The surface that the binder covers on its target, the acetolactate synthase small subunit from a Candidatus Saccharibacteria bacterium, consists of a helix, the edge of a β-strand and the loops around them.

Target sequence: MKREGDHTYTLTLHVWNRPGVLVRCAQVFNRRSHNIESLHVTASGDEDISIMTITAFGKPAKMHQIVMQLQKIIDVKSVAEHQEA

The starting design is a 94-residue minibinder: SLADEAERSLPLKPGATVTARVDADGRPSISIRLREPSPSLRAAAKALARLLALLILRGFKRNGRPSRTASVYLFDARTGRELDSVTVELDPDQ

Backbone model:
């Protein structure tokens, strides 16, 4: 359910490709009243890094808290926010 | 719990892609594309997709969104063939 003030935002994560990282990242969104609208993950070559793109829906003030929580996940190397135009 | 199951999930194999989307009707679907599918890789991918689907559906329930089912698809990334499909349903007591 969209609420007044909710926005769509996109986060790009670089993650170590290890057991459970995808699910742990997705759980952060669902625990914080933000729903994932799309998620795309590519594991490439023999490299240990995957790129995860998540589009989600929620209040902008809470998005910062989600970024901080994602950054604390052991296999998450970086989180970058992109605002949709 | 989902957290315990997540710790046992296998990492993505090289060349694999996971896509989850919510369509206009509010129903989630999860697709995993496998470059070199084998019976064990297909089973692991299906298990991962089910976990992700249940996680998304539990979030929907918590946030008042109505969907209680999600579609899971596995594809051969090289040919585009559908290898498997299942419907995942959230238990009413969860």
């Amino acid at each position: 359910m969209k609420r007044e003030g909710d926005h769509t935002y996109t986060l790009t994560l670089h993650v170590w490709n290890r057991p459970g990282v995808l699910v742990r990242c997705a759980q952060v969104f669902n625990r914080r009243s933000h729903n994932i609208e799309s998620l795309h993950v590519t594991a490439s070559g023999d490299e240990d890094i995957s790129i995860m793109t998540i589009t989600a829906f929620g209040k902008p003030a809470k998005m910062h808290q989600i970024v901080m929580q994602l950054q604390k996940i052991i296999d998450v190397k970086s989180v970058a926010e992109h605002q949709e135009a | 719990s989902l957290a315990d199951e997540a710790e046992r999930s296998l990492p993505l194999k090289p060349g694999a892609t996971v896509t989850a989307r919510v369509d206009a009707d509010g129903r989630p679907s999860i697709s995993i594309r496998l470059r070199e599918p084998s019976p064990s890789l297909r089973a692991a991918a299906k298990a991962l997709a089910r976990l992700l689907a249940l996680l998304i559906l539990r979030g929907f329930k918590r946030n008042g969104r109505p969907s209680r089912t999600a579609s899971v698809y596995l594809f051969d990334a090289r040919t585009g063939r559908e290898l498997d499909s299942v419907t995942v349903e959230l238990d009413p007591d969860q």

The binder's first strand pairs with the target strand at Glu37, Leu39 and Val41. Its first two helices meet the target helix between Leu22 and Asn30, and the second continues to the target loop at Asn35. All structures and effects described here come from structure prediction rather than measurement, and real binding may differ.

Trial 1 combines S9V in the first helix with T19Q and A20E in the strand. The original residues hydrogen-bond to the target's Gly20, His40 and Leu39, respectively. Introducing these mutations greatly lowers predicted affinity. No reliable binding arrangement emerges, so contacts cannot show which is responsible.

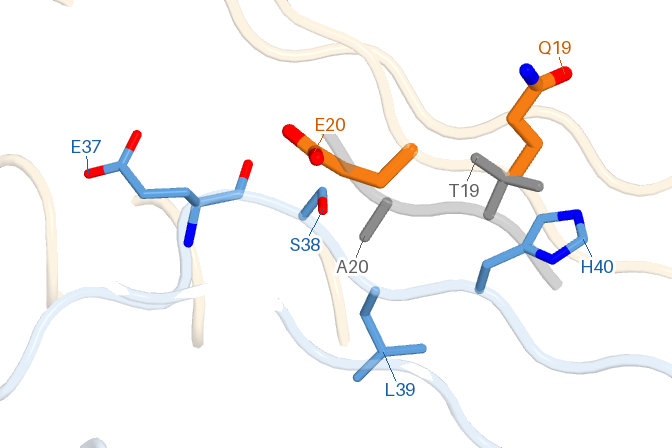
A20E and T19Q beside target residues Glu37 to His40, with old side chains gray, new ones orange and target residues blue. Only one of the repeated predictions is pictured each time, with dashes for its possible hydrogen bonds; some don't hold up in repeat predictions, and the text doesn't count them.

Trial 2 makes three helix mutations, A3E, A44D and F60L. Ala3 grazes the target's Gln27, Ala44 has no regular partner, and Phe60 rests on the target's Asn35. The set is predicted to enhance affinity and becomes the best design so far. These positions keep the same contacts, leaving the gain unexplained locally, although binder Pro14 and Thr17 now reach target Ser44 and Thr42.

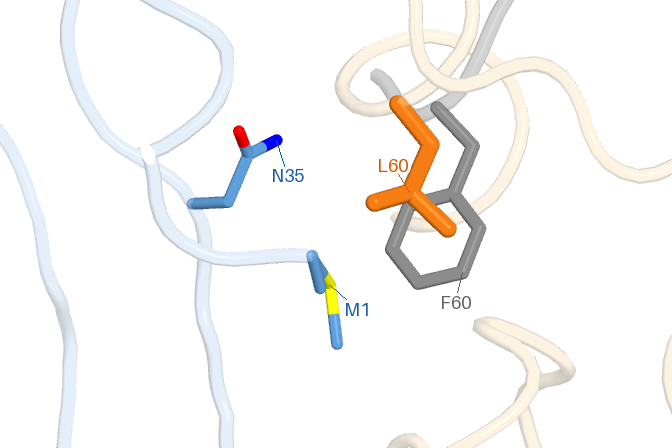
F60L beside target Met1 and Asn35.

Trial 3 places L52V, L55K and N63I in the second helix. Leu52 brushes target Ala26, Leu55 lies against target Val23 and Gln27, and Asn63 hydrogen-bonds to target Arg3, His34 and Asn35. As a result of these mutations, much predicted affinity is lost, and the binder cannot be placed confidently. A charge near Val23 or the loss of Asn63's amide could contribute.

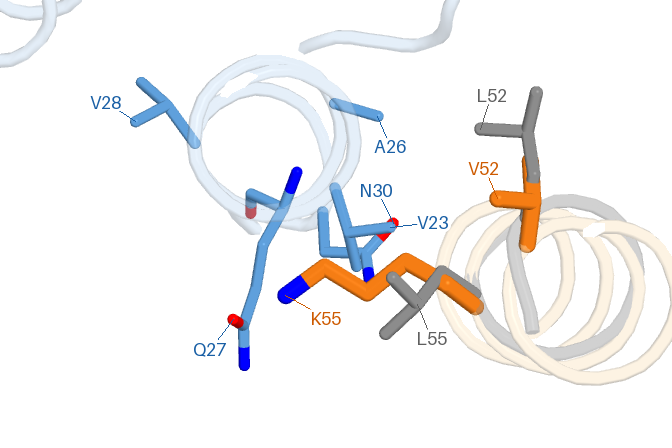
L55K and L52V laid onto the earlier pose, with target Val23, Ala26, Gln27, Val28 and Asn30.

Trial 4, L52F, enlarges the leucine that brushes target Ala26. Introducing it lowers predicted affinity. The ring reaches target Leu22, Ala26 and Leu39, but binder Pro14, Thr17 and Val18 each lose a contact. The added bulk probably disturbs the neighboring strand.

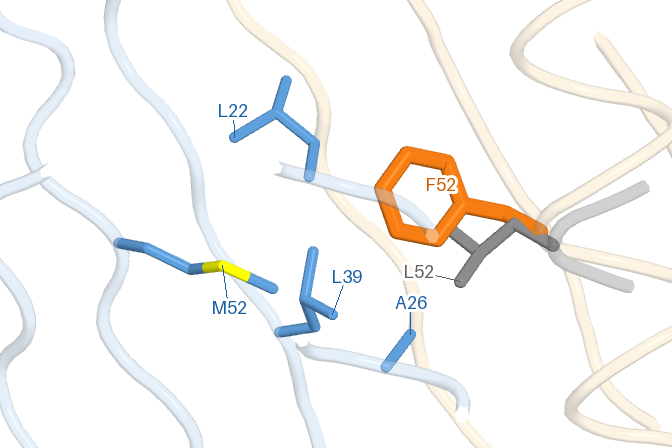
L52F among target Leu22, Ala26, Leu39 and Met52.

Trial 5 is V18I, at a strand valine that pairs with target Val41 and packs against both it and Leu22. The prediction classes it as affinity-reducing. Isoleucine keeps the backbone bond but loses both packing contacts, suggesting that its extra carbon fits poorly in this design.

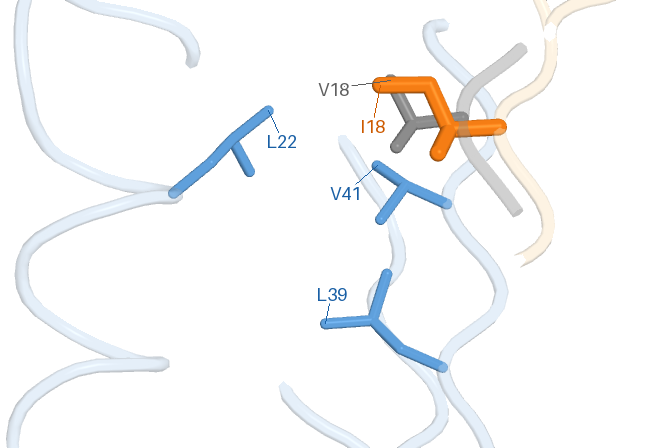
V18I beside target Leu22, Leu39 and Val41.

Trial 6 combines L12A, L60W and N63D. Leu12, in the loop before the strand, bonds through its backbone to target Asn17 and rests on target Ala43, while Leu60 and Asn63 both engage target Asn35. With these mutations, a great deal of computed affinity is lost. The binder shifts and positions 60 and 63 disengage, though no single mutation can be blamed.

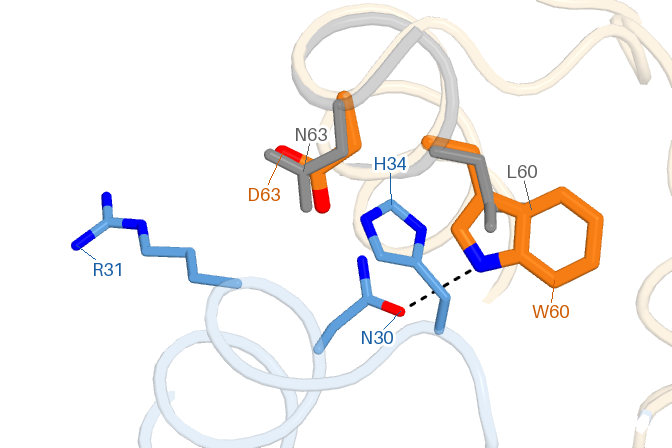
N63D and L60W, with the old binder laid onto the new pose, near target Asn30, Arg31 and His34.

Trial 7 makes P11E, A20W and R58T. Loop residue Pro11 covers target Asn17 to Pro19, Ala20 pairs with target Leu39, and Arg58 in the second helix skims target Gln27. Introducing the three sharply lowers predicted affinity. Glu11 keeps proline's partners, Thr58 has none, and Trp20 adds packing against target Ala26, Ile36 and Leu39. Crowding by tryptophan is one possible cause.

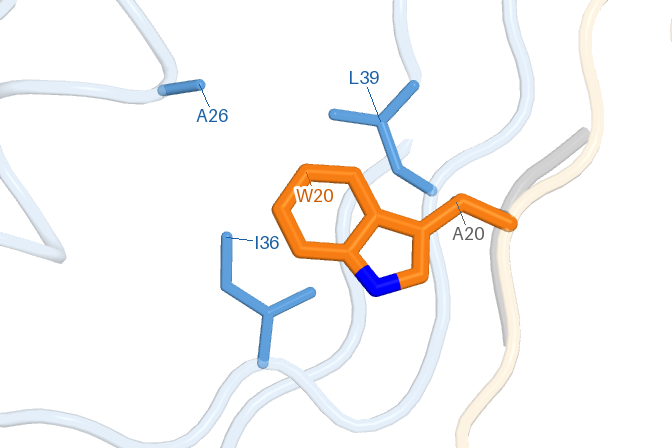
A20W beside target Ala26, Ile36 and Leu39.

Trial 8 combines A6L, L12M and D23H. Ala6 in the first helix rests on target Val23, Leu12 on target Ala43, and strand residue Asp23 just reaches target Met1. The combination is modelled as affinity-reducing. Leu6 keeps its partner and His23 has none, while Met12 moves to target Val41, perhaps unsettling the binder's loop.

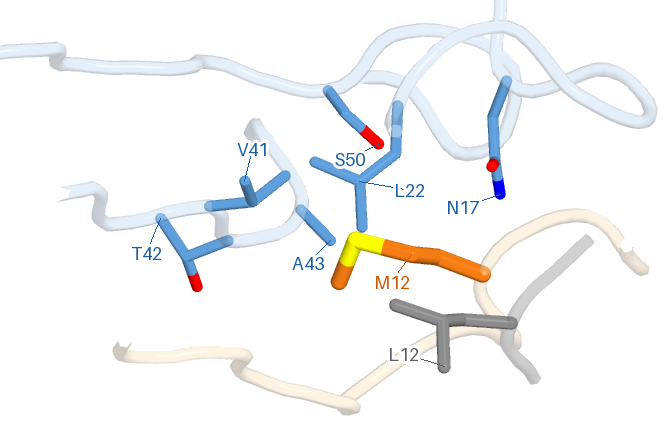
L12M with target Asn17, Leu22, Val41, Thr42, Ala43 and Ser50.

Trial 9 isolates L12M, again replacing the leucine on target Ala43. As a result, predicted affinity is lost. Methionine lies against target Val41 and Thr42, while binder Pro14 and Gly15 lose contacts with target Ala43 to Gly45. The longer side chain appears to cost the adjoining residues their hold.

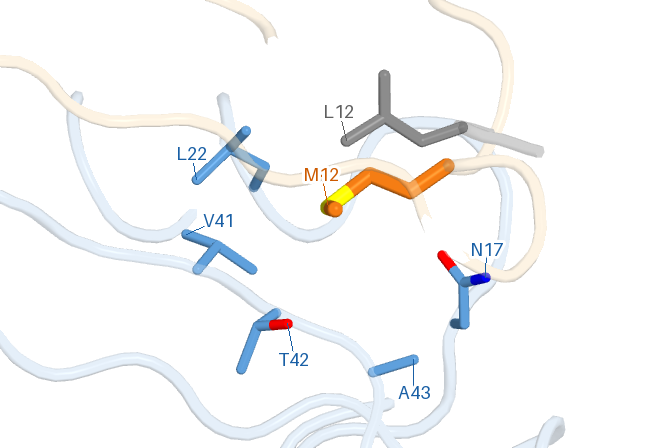
L12M with target Asn17, Leu22, Val41, Thr42 and Ala43.

Trial 10 is A16S, at a strand residue whose backbone pairs with target Ala43. Introducing serine lowers expected affinity. Both it and binder Gly15 lose their bonds to Ala43, so the hydroxyl may loosen this end of the pairing, at a cost in this design.

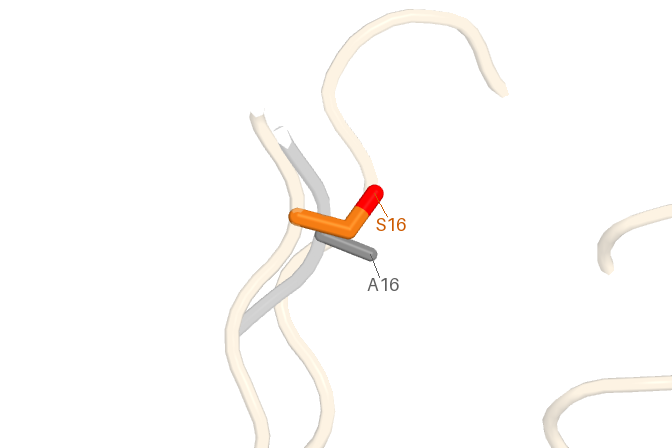
A16S in the binder.

Trial 11 makes the helix mutations A6V, E7D and L48F. Ala6 touches target Val23, Glu7 forms a salt bridge with target Arg24, and Leu48 meets target Leu22. The set is predicted to be strongly affinity-reducing. All three contacts persist and Phe48 also reaches Val23, but the binder's loop loses packing on target Ala43 to Gly45. The larger side chains may alter how the binder sits.

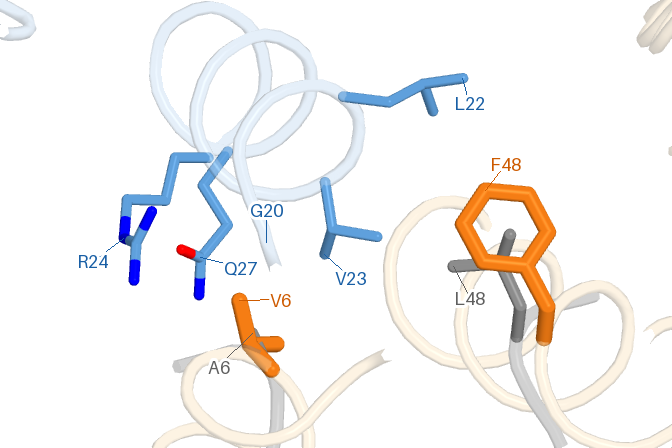
A6V and L48F near target Gly20, Leu22, Val23, Arg24 and Gln27.

Trial 12, L12V, shortens the loop residue that contacts target Asn17 and Ala43. Predicted affinity falls as a result. Valine keeps both contacts, so the cause may be indirect: binder Pro14, Val18 and Leu60 each lose some packing.

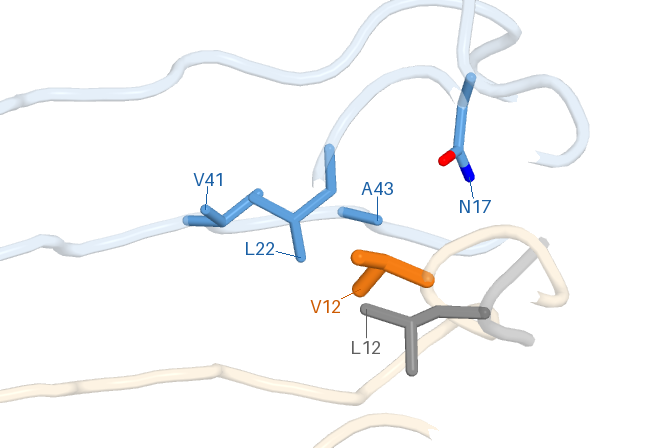
L12V with target Asn17, Leu22, Val41 and Ala43.

Trial 13 is G59T, at a second-helix glycine whose backbone bonds to target Asn35. Introducing threonine raises predicted affinity, and this becomes the best design so far. Thr59 hydrogen-bonds to target Asn30 and nestles against it and Ser33 to Asn35, while binder Leu55 and Arg62 also form new contacts with Asn30. The small polar side chain probably fills space that glycine left empty and suits these polar surroundings.

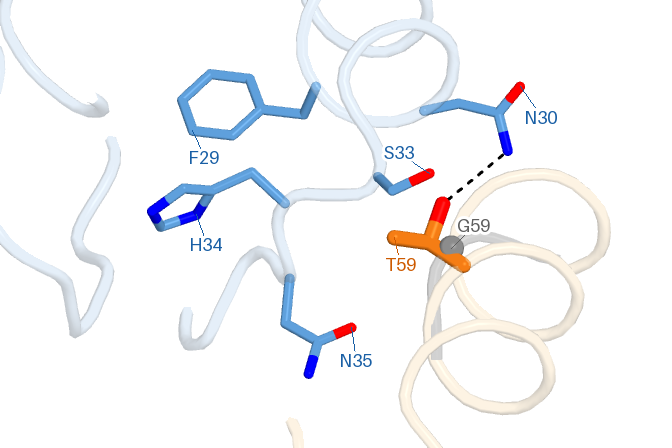
G59T among target Phe29, Asn30, Ser33, His34 and Asn35.

Trial 14, R62K, replaces a second-helix arginine that hydrogen-bonds to target Asn30 and Ser33. The mutation is computed to be roughly affinity-neutral. Lysine keeps the bonds to Asn30, suggesting that the one to Ser33 is dispensable.

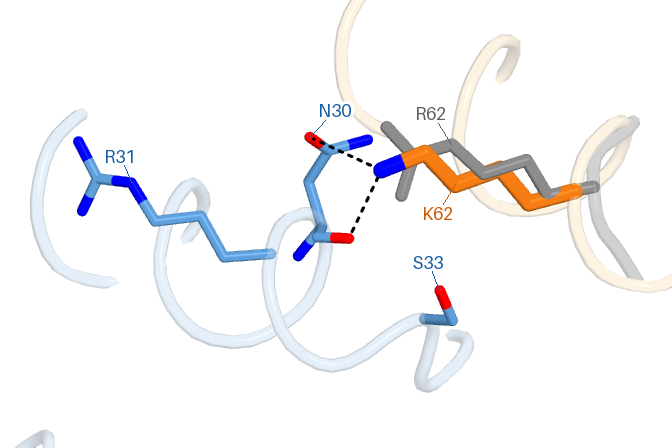
R62K beside target Asn30, Arg31 and Ser33.

Trial 15 combines A16S, V18I and T19D, at strand residues bonded to target Ala43, Val41 and His40, respectively. Predicted affinity is neither clearly gained nor lost. Ser16 and Asp19 give up their bonds, but Ile18 holds Val41 and adds a backbone bond to His40, and binder Arg21 meets target Ser38. These changes may offset one another.

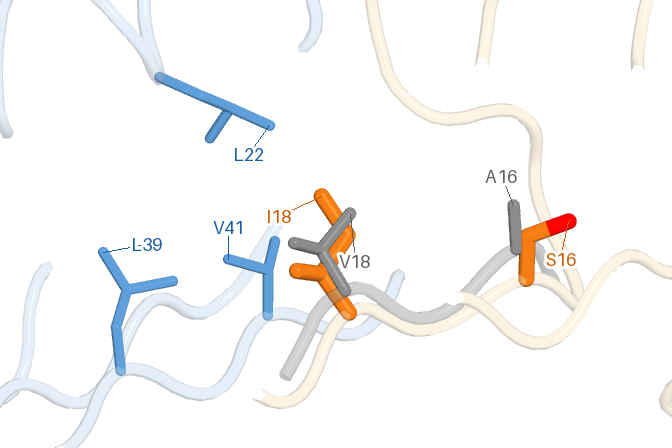
V18I and A16S with target Leu22, Leu39 and Val41.

Trial 16 applies A16S alone to the Thr59 design, where Ala16 still pairs with target Ala43. Introducing it keeps predicted affinity about the same. The pairing with Ala43 is lost as in trial 10, but the added contacts around Thr59 may make that easier to tolerate. None of these three neutral variants is carried forward.

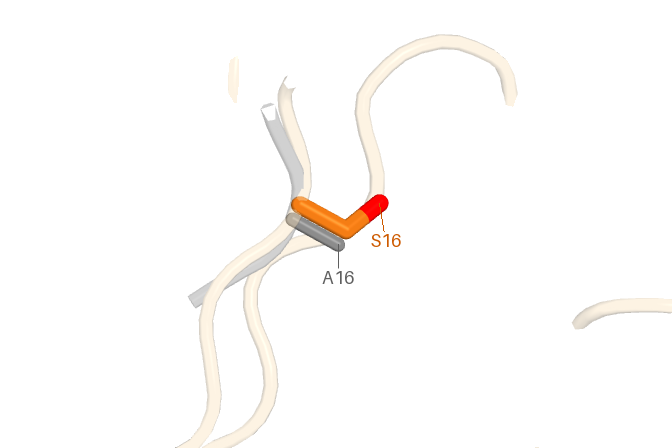
A16S in the binder.

Trial 17 makes V22D, L55T and R62N. Binder Val22 pairs with target Glu37, Leu55 covers target Ala26, Gln27 and Asn30, and Arg62 bonds to target Asn30 and Ser33. The prediction marks the set as strongly affinity-reducing. Asp22 loses the pairing, perhaps through repulsion from Glu37, and the shorter Thr55 and Asn62 both give up contacts with Asn30. These effects cannot be separated.

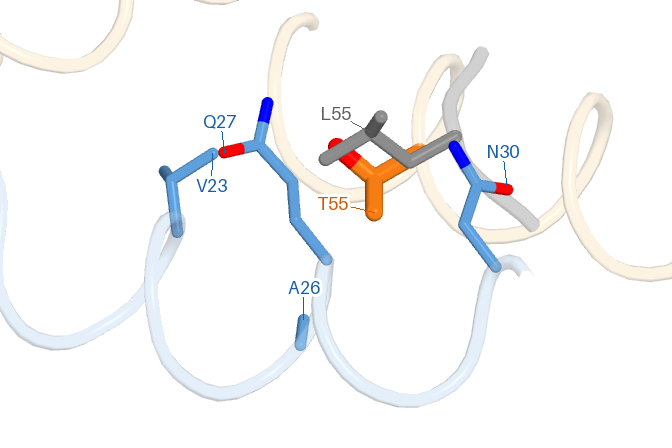
L55T beside target Val23, Ala26, Gln27 and Asn30.

Trial 18 applies L52F to the Thr59 design, where Leu52 still only grazes target Ala26. As a result, much predicted affinity is lost. The ring again meets target Leu22, Ala26 and Leu39 while contacts with target Thr42 to Ser44 disappear. Extra packing here seems to come at the expense of the binder's loop and strand.

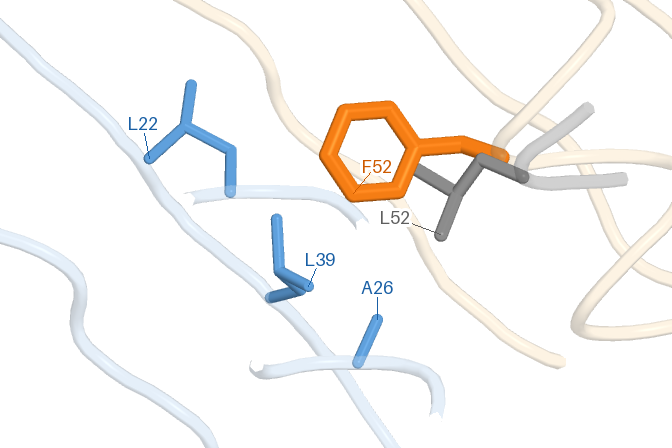
L52F beside target Leu22, Ala26 and Leu39.

Trial 19, L48E, replaces the second-helix leucine lying against target Leu22. Introducing glutamate lowers predicted affinity. The contact remains, but a carboxylate probably suits this hydrophobic spot poorly, and contacts with target Ala43 to Gly45 are also lost.

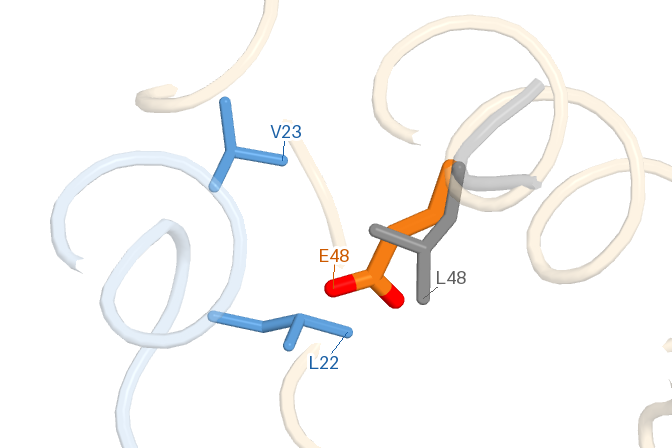
L48E beside target Leu22 and Val23.

The best design overall is that of trial 13, which carries A3E, A44D, G59T and F60L. Its interface is modelled with confidence, and it is predicted to bind far better than the starting design.

Final sequence: SLEDEAERSLPLKPGATVTARVDADGRPSISIRLREPSPSLRADAKALARLLALLILRTLKRNGRPSRTASVYLFDARTGRELDSVTVELDPDQ

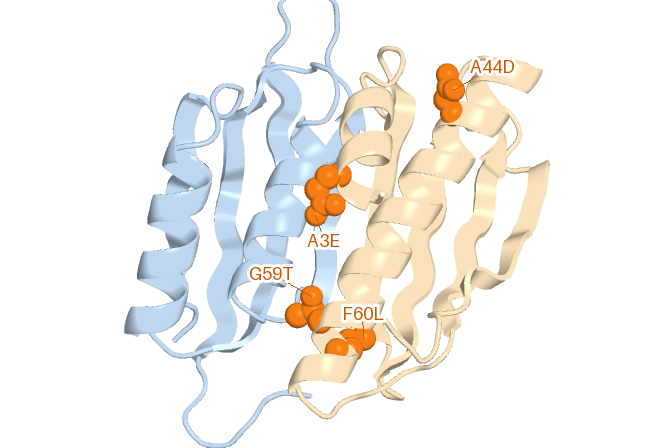
The final complex, with the target pale blue, the binder pale orange and side chains that differ from the start as orange spheres.

Against this target, the predictions favor a binder strand, spanning positions 15 to 22, that pairs with target Glu37 to Ala43. Modestly sized hydrophobic side chains (binder Ala6, Val18, Leu48 and Leu55) cover the target helix, with Glu7 forming a salt bridge to target Arg24. In the binder's loop, Pro11 and Pro14 provide packing, and leucine is preferred to methionine or valine at position 12. The polar target surface from Asn30 to Asn35 favors threonine over glycine at binder position 59, accompanied by Leu60, a hydrogen-bonding Asn63, and arginine or lysine at 62.

The predictions disfavor phenylalanine at binder position 52 and a negative charge at 48. Less certainly, because those mutations came in groups, they also disfavor replacing Ala20, Leu55 or Asn63. Bulk that adds local contacts is best avoided when it loosens the hold on the target strand.